# Reading an antibody interface with a red algal thiamine biosynthesis protein

The target, a thiamine biosynthesis protein from Rhodophyta: MSIETNPITEKITVLVNGEPFICISGISLASLLNYLDFDFRHIVVEYNSEIIKRDKLSSVYIKQNDVVEIVTIVGGG

The starting antibody Fv: VH: QVQLVQSGAEVKKPGASVKVSCKASGYTSRFNLIHWVRQAPGQGLEWMGRIRFITGATKYAPRLQDRVTMTRDTSTSTVYMELSSLRSEDTAVYYCARDPPEFLGLGYSLEYWGQGTTVTVSS VL: DVVMTQSPLSLPVTLGQPASISCKSSQSLLNEYGINLLNWFQQRPGQSPRRLIYKASDRASGVPDRFSGSGSGTDFTLKISRVEAEDVGVYYCMQSLQLPYTFGQGTRLEIK

In silico complex, binder last:
Amino acid sequence: MSIETNPITEKITVLVNGEPFICISGISLASLLNYLDFDFRHIVVEYNSEIIKRDKLSSVYIKQNDVVEIVTIVGGG
Amino acid sequence: QVQLVQSGAEVKKPGASVKVSCKASGYTSRFNLIHWVRQAPGQGLEWMGRIRFITGATKYAPRLQDRVTMTRDTSTSTVYMELSSLRSEDTAVYYCARDPPEFLGLGYSLEYWGQGTTVTVSS
Amino acid sequence: DVVMTQSPLSLPVTLGQPASISCKSSQSLLNEYGINLLNWFQQRPGQSPRRLIYKASDRASGVPDRFSGSGSGTDFTLKISRVEAEDVGVYYCMQSLQLPYTFGQGTRLEIK
């Protein structure tokens, strides 16, 4: 599935760890996380109260008012 | 209104290090990227690198990656740029700059700039 | 690295007349979303750079509408419809498609 090139006319707001983040519709959860520089190996992602496995992050597309919670898995410290 | 306030001017000898701070005041998002750009006297602009505030993740210009380190302090909304092994050609005004906190495919557009920090490296 | 080439490097302009600055990139600046990641900055004498234009044609907040950007792919233009005394300074284009970000050489605009 590819993202078609369209004019950016539709901004959406997503809550990421409780903070509003403005992005465009049609962006995958994986794209959002990459944009924010998260390392997928070191996080657990909860999308609208559902844990999303790492290999499924690129299959989830973000919509207006979605809620994303990102928990860092710190191996030591 | 967002402002980026940088630390004061520095005079250094070749071989030393310098650490410049950039503090965001006013409302700011944890999603921000803070970039560092320098300008040698009478010269154009050179991008040095950037740090993502929420993660601390960094990316550096390849020409500088062996000498530059960027860090942040979440408790004070401050980022730091440290340049080591200073040379006379590192004499420049060092700017921090911020991207907007939105993902519209913008890339990094450097929306707001700090006032600049003059670093002079003289023997 | 993406090479950004500006022309002219020096631009004397009569007050009230239009000005035009060209910026060319060594590769297309279109991203996968069809957005041109080309930015224009103004640096007035003794000041920090200020963003004028992003996404090739979008004016930044507080930028007068006499400033406009156009172009796509590799060829971009900044226009000032009527130059005012406060427009004196150096103008830079910058690509933000890929790291490292790279700037054009700058165009020095002066009132003649």

The site spans helical residues (Ile8, Ser31, Tyr35, Leu36), strand residues (Lys11, Val16, Glu19 through Ile24) and loop residues (Asn17, Gly18, Ile27, Asp37, Phe38). Antibody residues are marked HC or LC for the heavy or light chain, each numbered sequentially, and unmarked residues belong to the target.

Every structure and effect on binding here is a computed estimate, plausible but never measured. Each step alters the parent, meaning the best design so far.

## 1. HC T55N and LC G34L

What happens with asparagine in CDR-H2 and leucine in CDR-L1?

Prediction: The pair strengthens binding, and both changes pass into the new parent.

HC Asn55 keeps the threonine's packing against Phe38 and adds hydrogen bonds to the backbone of Leu36 and Asp37, a natural job for an amide. LC Leu34 only grazes Glu4, as the glycine grazes Thr5. Elsewhere, HC Tyr108 settles against Tyr35. Neither change can take the credit alone.

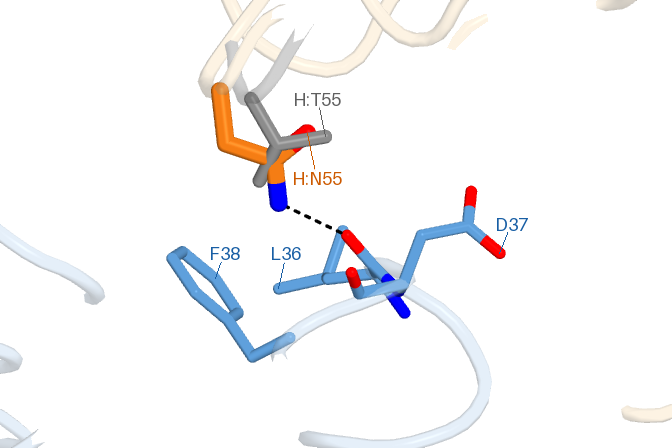
HC T55N beside Leu36, Asp37 and Phe38, with the old side chain gray, the new one orange and target residues blue. Throughout, dashed lines are the polar contacts of just the one model drawn; the discussion ignores those that don't recur across predictions.

## 2. HC L33S and HC N55S

How does serine fare at both positions?

Prediction: Binding weakens greatly, so the parent stays.

HC Ser33 loses the leucine's faint touch on Asp37. HC Ser55 still meets Phe38 and bonds to the Leu36 backbone, but no longer to that of Asp37, while HC Ile54 gains contact with Leu36. These modest differences do not explain so large a drop.

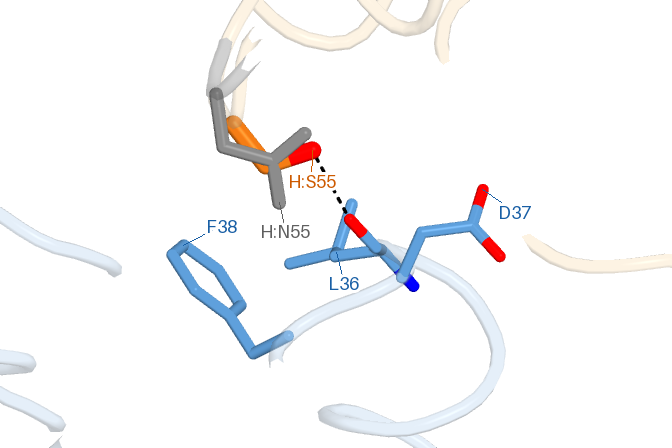
HC N55S with Leu36, Asp37 and Phe38.

## 3. HC R52L and HC P101L

What if leucine enters both CDR-H2 and CDR-H3?

Prediction: This weakens binding sharply, and the pair is dropped.

HC Arg52 lies against Tyr35, Leu36 and Asp37, hydrogen-bonds to the Tyr35 backbone and forms a salt bridge with Asp37. Leucine can supply neither polar interaction. HC Pro101 only brushes Phe21, though it may shape its loop. The variant cannot be placed reliably, so its contacts are unknown.

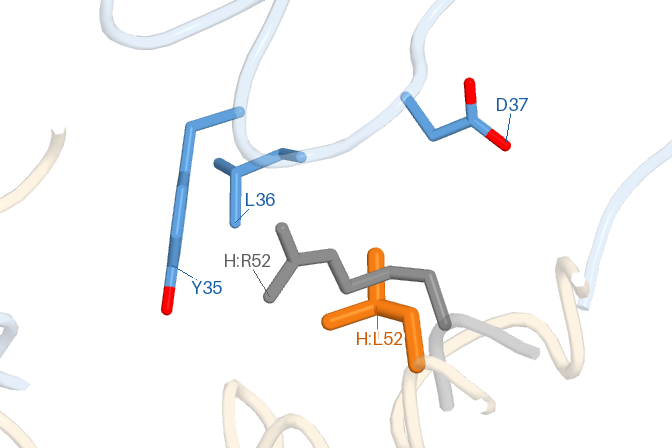
HC R52L with Tyr35, Leu36 and Asp37.

## 4. HC F103T

What follows when threonine replaces a ring in CDR-H3?

Prediction: Binding is about unchanged, and the parent stands.

HC Phe103 rests on Phe21, Cys23, Ile27 and Tyr35, and its backbone bonds to that of Ile22. Threonine keeps only the Tyr35 packing but adds a hydrogen bond to that residue, which may offset the losses.

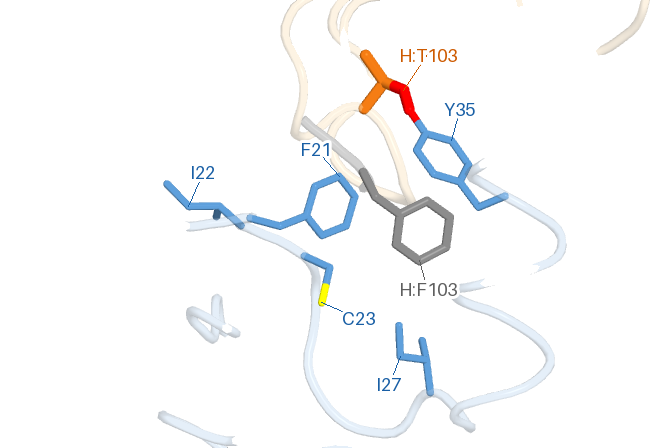
HC F103T with Phe21, Ile22, Cys23, Ile27 and Tyr35.

## 5. HC R52N

How does a neutral amide compare with arginine?

Prediction: Much weaker binding results, and the change is discarded.

Again no dependable pose emerges. Asparagine is short and uncharged, so it probably cannot replace the arginine's salt bridge to Asp37 or its reach to the Tyr35 backbone. This time the loss belongs to one position.

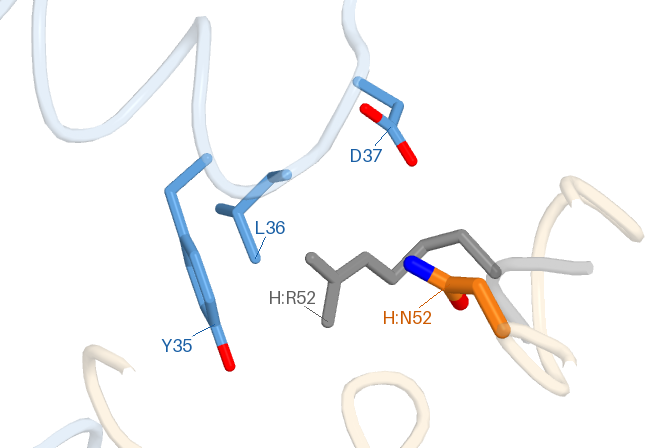
HC R52N with Tyr35, Leu36 and Asp37.

## 6. HC Y108W

What does a larger ring do here?

Prediction: It leaves binding much as it is, and the parent remains.

HC Tyr108 leans on Tyr35, whereas tryptophan finds no lasting contact with the target. That packing therefore seems to contribute little.

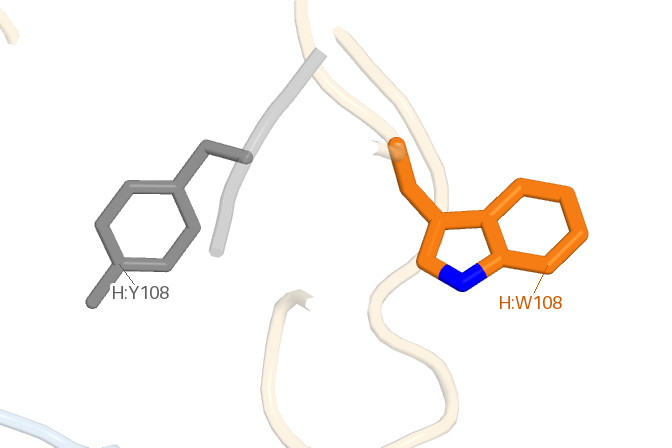
HC Y108W, with the old binder laid onto the new pose and no target residue near enough to draw.

## 7. HC R52Y

And if tyrosine takes the arginine's place?

Prediction: Binding weakens severely, so the parent keeps arginine.

Tyrosine preserves the bond to the Tyr35 backbone and the packing on Leu36 and Asp37, but not the salt bridge. The pose shifts: HC Pro101 makes a backbone bond with Ile22, HC Leu106 meets Ile24, and HC Leu104 contacts Tyr35 as HC Tyr108 leaves it. All three replacements of HC Arg52 remove its positive charge, which suggests that pairing with Asp37 matters.

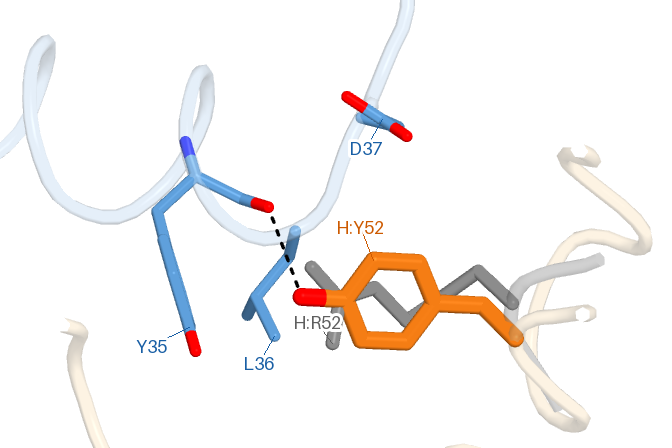
HC R52Y with Tyr35, Leu36 and Asp37.

## 8. HC L104D

What comes of exchanging a CDR-H3 leucine for an acid?

Prediction: The change strengthens binding, and this design becomes the parent.

The leucine sits against Ile8, while aspartate only skims Lys11 and Ile24. Next door, however, HC Phe103 gains a backbone-to-backbone hydrogen bond with Ile24. Aspartate may let the loop lie better along the target strand, and its charge may suit nearby Lys11.

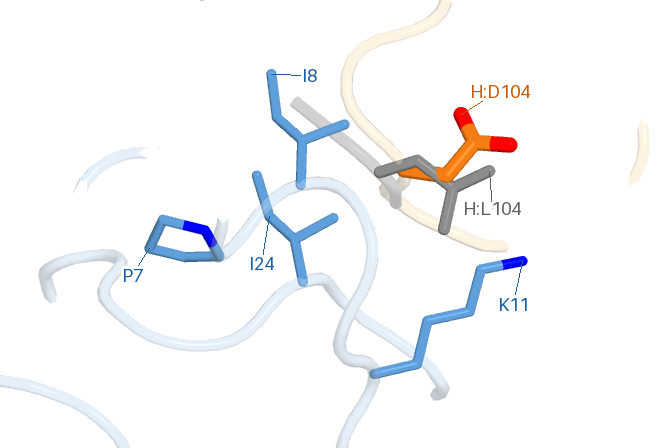
HC L104D with Pro7, Ile8, Lys11 and Ile24.

## 9. HC R30T and HC F103Y

What do threonine in CDR-H1 and tyrosine in CDR-H3 do together?

Prediction: Binding holds roughly level, and neither change is kept.

HC Thr30 gives up the arginine's Asn17 contacts and Glu19 salt bridge, yet still packs against and hydrogen-bonds to Glu19. HC Tyr103 reproduces the phenylalanine's contacts. HC Ala57 gains Asp37, and LC Tyr33 loses Ile24. Apparently enough of the interface survives.

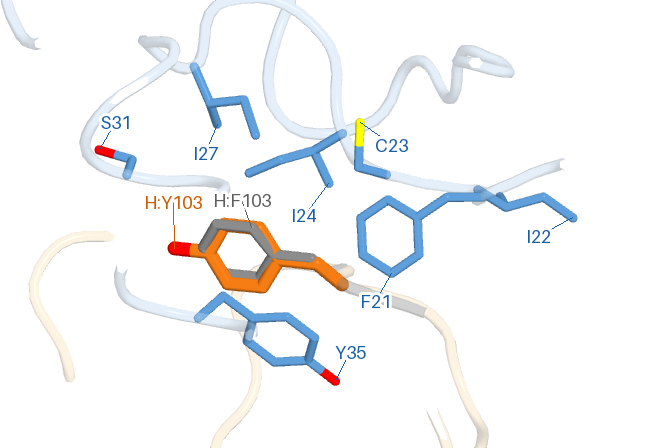
HC F103Y with Phe21, Ile22, Cys23, Ile24, Ile27, Ser31 and Tyr35.

## 10. HC F103V and LC Y33M

Suppose two rings give way to valine and methionine: what then?

Prediction: Together they weaken binding, leaving the parent in place.

HC Val103 retains Phe21, Cys23, Tyr35 and the Ile22 backbone bond, but loses Ile27 and the bond to Ile24. LC Met33 keeps the tyrosine's contact with Ile24 but not with Ile8. Thinner hydrophobic coverage at either position could be responsible.

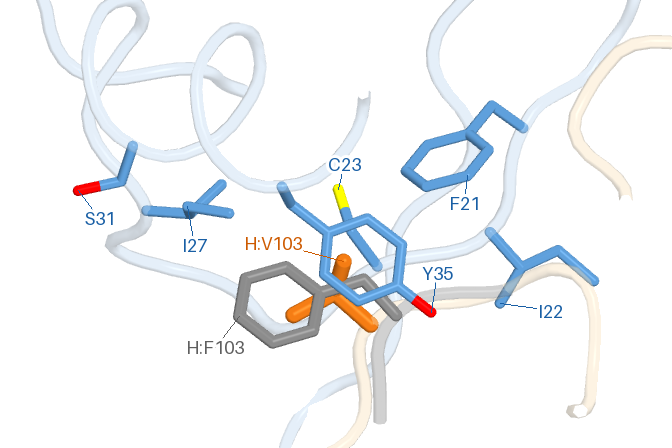
HC F103V with Phe21, Ile22, Cys23, Ile27, Ser31 and Tyr35.

## 11. HC N55M and HC F103Y

How does the CDR-H3 tyrosine fare alongside methionine in CDR-H2?

Prediction: Binding weakens, and both changes are set aside.

HC Tyr103 preserves the parent's contacts and adds packing on Ile24. HC Met55 still touches Phe38 but loses the bonds to the Leu36 and Asp37 backbone. Given step 9, methionine is the likelier cause, perhaps because a long nonpolar chain fits poorly there, though it is not tested alone.

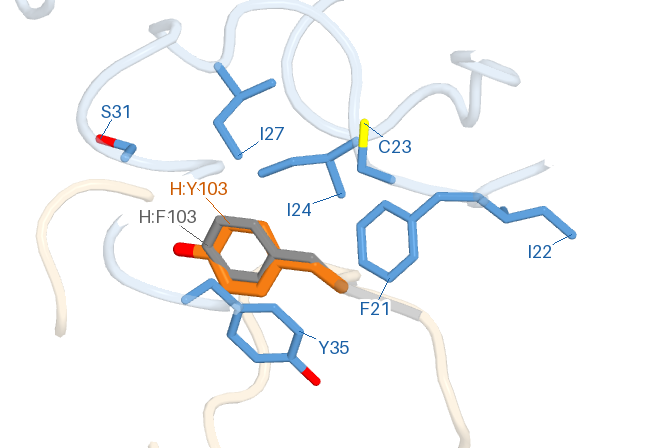
HC F103Y among Phe21, Ile22, Cys23, Ile24, Ile27, Ser31 and Tyr35.

## 12. HC F103K and LC Y33Q

What about lysine and glutamine in place of these rings?

Prediction: The combination weakens binding and is not carried forward.

HC Lys103 makes only glancing contact with Phe21, Ile22 and Tyr35, and the backbone bonds disappear. LC Gln33 leaves Ile8 and scarcely reaches Ile24, while HC Ala57 gains Asp37. Long polar side chains probably suit this largely hydrophobic surface poorly.

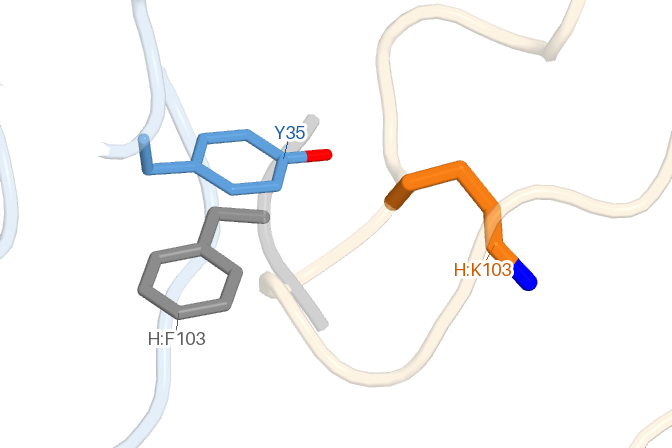
HC F103K near Tyr35, with the old binder laid onto the new pose.

## 13. HC F31R and HC E102L

What if CDR-H1 gains a charge while CDR-H3 loses one?

Prediction: Binding becomes far weaker, and the parent is retained.

In the parent, HC Phe31 covers Val16, Glu19, Phe21 and Leu36. HC Glu102 forms a salt bridge with Lys11, touches Ile22 and bonds through its backbone to Tyr35. The variant has no trustworthy pose. A charge on a mostly nonpolar patch, the lost salt bridge, or both could explain the result.

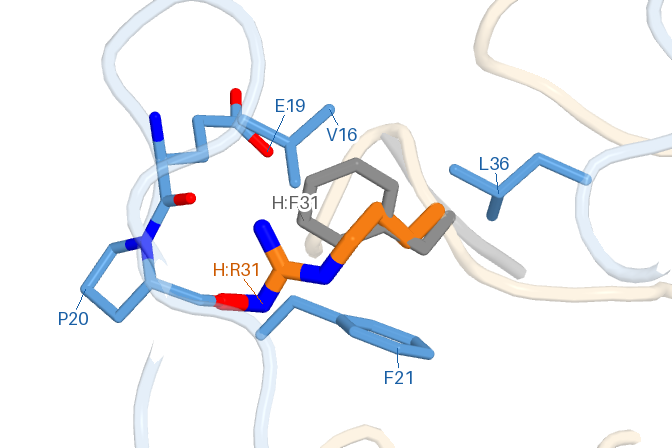
HC F31R with Val16, Glu19, Pro20, Phe21 and Leu36.

## 14. HC F103I

How does isoleucine alone compare with phenylalanine?

Prediction: It weakens binding, so phenylalanine stays.

Isoleucine keeps the same packing partners and adds Leu32, but the backbone bonds to Ile22 and Ile24 vanish. HC Tyr108 trades Tyr35 packing for a hydrogen bond to Lys11. Hydrophobic contact seems not to replace the backbone pairing. Threonine's tolerance in step 4 may reflect its own hydrogen bond, or an earlier parent with no Ile24 bond to lose.

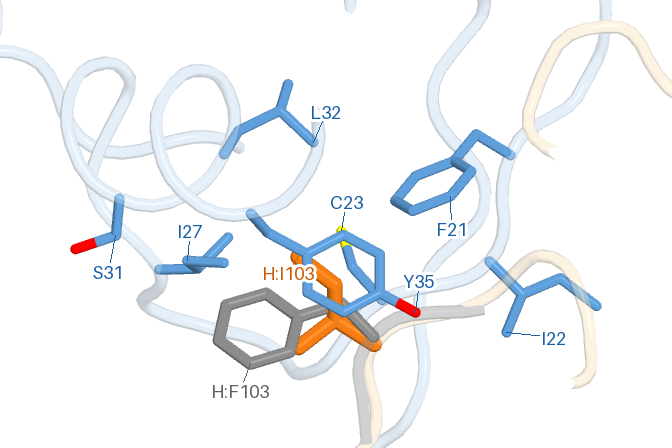
HC F103I with Phe21, Ile22, Cys23, Ile27, Ser31, Leu32 and Tyr35.

## 15. HC N55T and HC Y108I

What happens when threonine returns to CDR-H2 and isoleucine enters CDR-H3?

Prediction: Binding hardly moves, and the parent stays.

HC Thr55 keeps Phe38 but loses the asparagine's hydrogen bonds, and HC Ile108 lets go of Tyr35. HC Ala57 gains Asp37, while LC Tyr33 loses Ile24. The contacts do not readily explain the tie, which cautions against crediting step 1 to those hydrogen bonds alone.

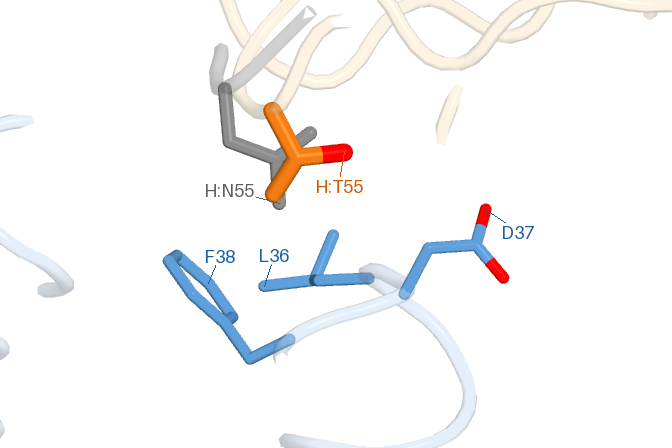
HC N55T with Leu36, Asp37 and Phe38.

## What does this target want?

The best design comes from step 8: VH: QVQLVQSGAEVKKPGASVKVSCKASGYTSRFNLIHWVRQAPGQGLEWMGRIRFINGATKYAPRLQDRVTMTRDTSTSTVYMELSSLRSEDTAVYYCARDPPEFDGLGYSLEYWGQGTTVTVSS VL: DVVMTQSPLSLPVTLGQPASISCKSSQSLLNEYLINLLNWFQQRPGQSPRRLIYKASDRASGVPDRFSGSGSGTDFTLKISRVEAEDVGVYYCMQSLQLPYTFGQGTRLEIK

It carries HC T55N, HC L104D and LC G34L, which together are predicted to strengthen binding greatly over the start. Confidence in its modelled interface is moderate.

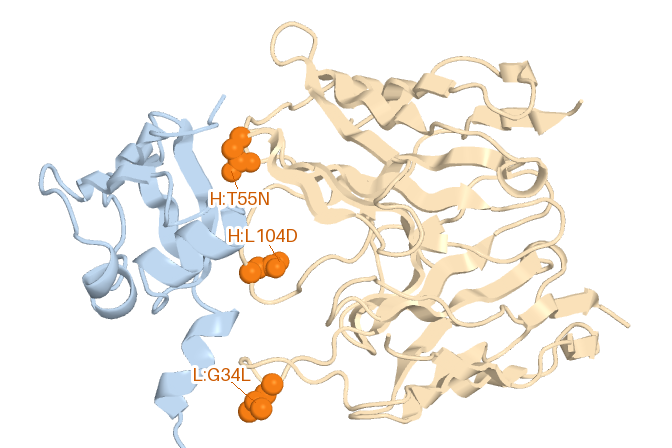
The final complex, with the target pale blue, the binder pale orange and side chains that differ from the start as orange spheres.

Most clearly, the predictions favor arginine at HC 52, which joins HC Arg50 in pairing with Asp37. At HC 103 they favor phenylalanine, or probably tyrosine, covering Phe21, Cys23, Ile27 and Tyr35 while the backbone pairs with Ile22 and Ile24. Beside it, at HC 104, they prefer aspartate to leucine.

Paired changes give less certain support for HC Phe31 on the Val16 patch, HC Glu102 opposite Lys11, LC Tyr33 against Ile8 and Ile24, and asparagine or threonine at HC 55. HC 30 and HC 108 appear more forgiving.

The predictions argue against removing the charge at HC 52, placing isoleucine at HC 103 (and perhaps valine or lysine), or replacing HC Phe31 and HC Glu102 together with side chains of opposite character.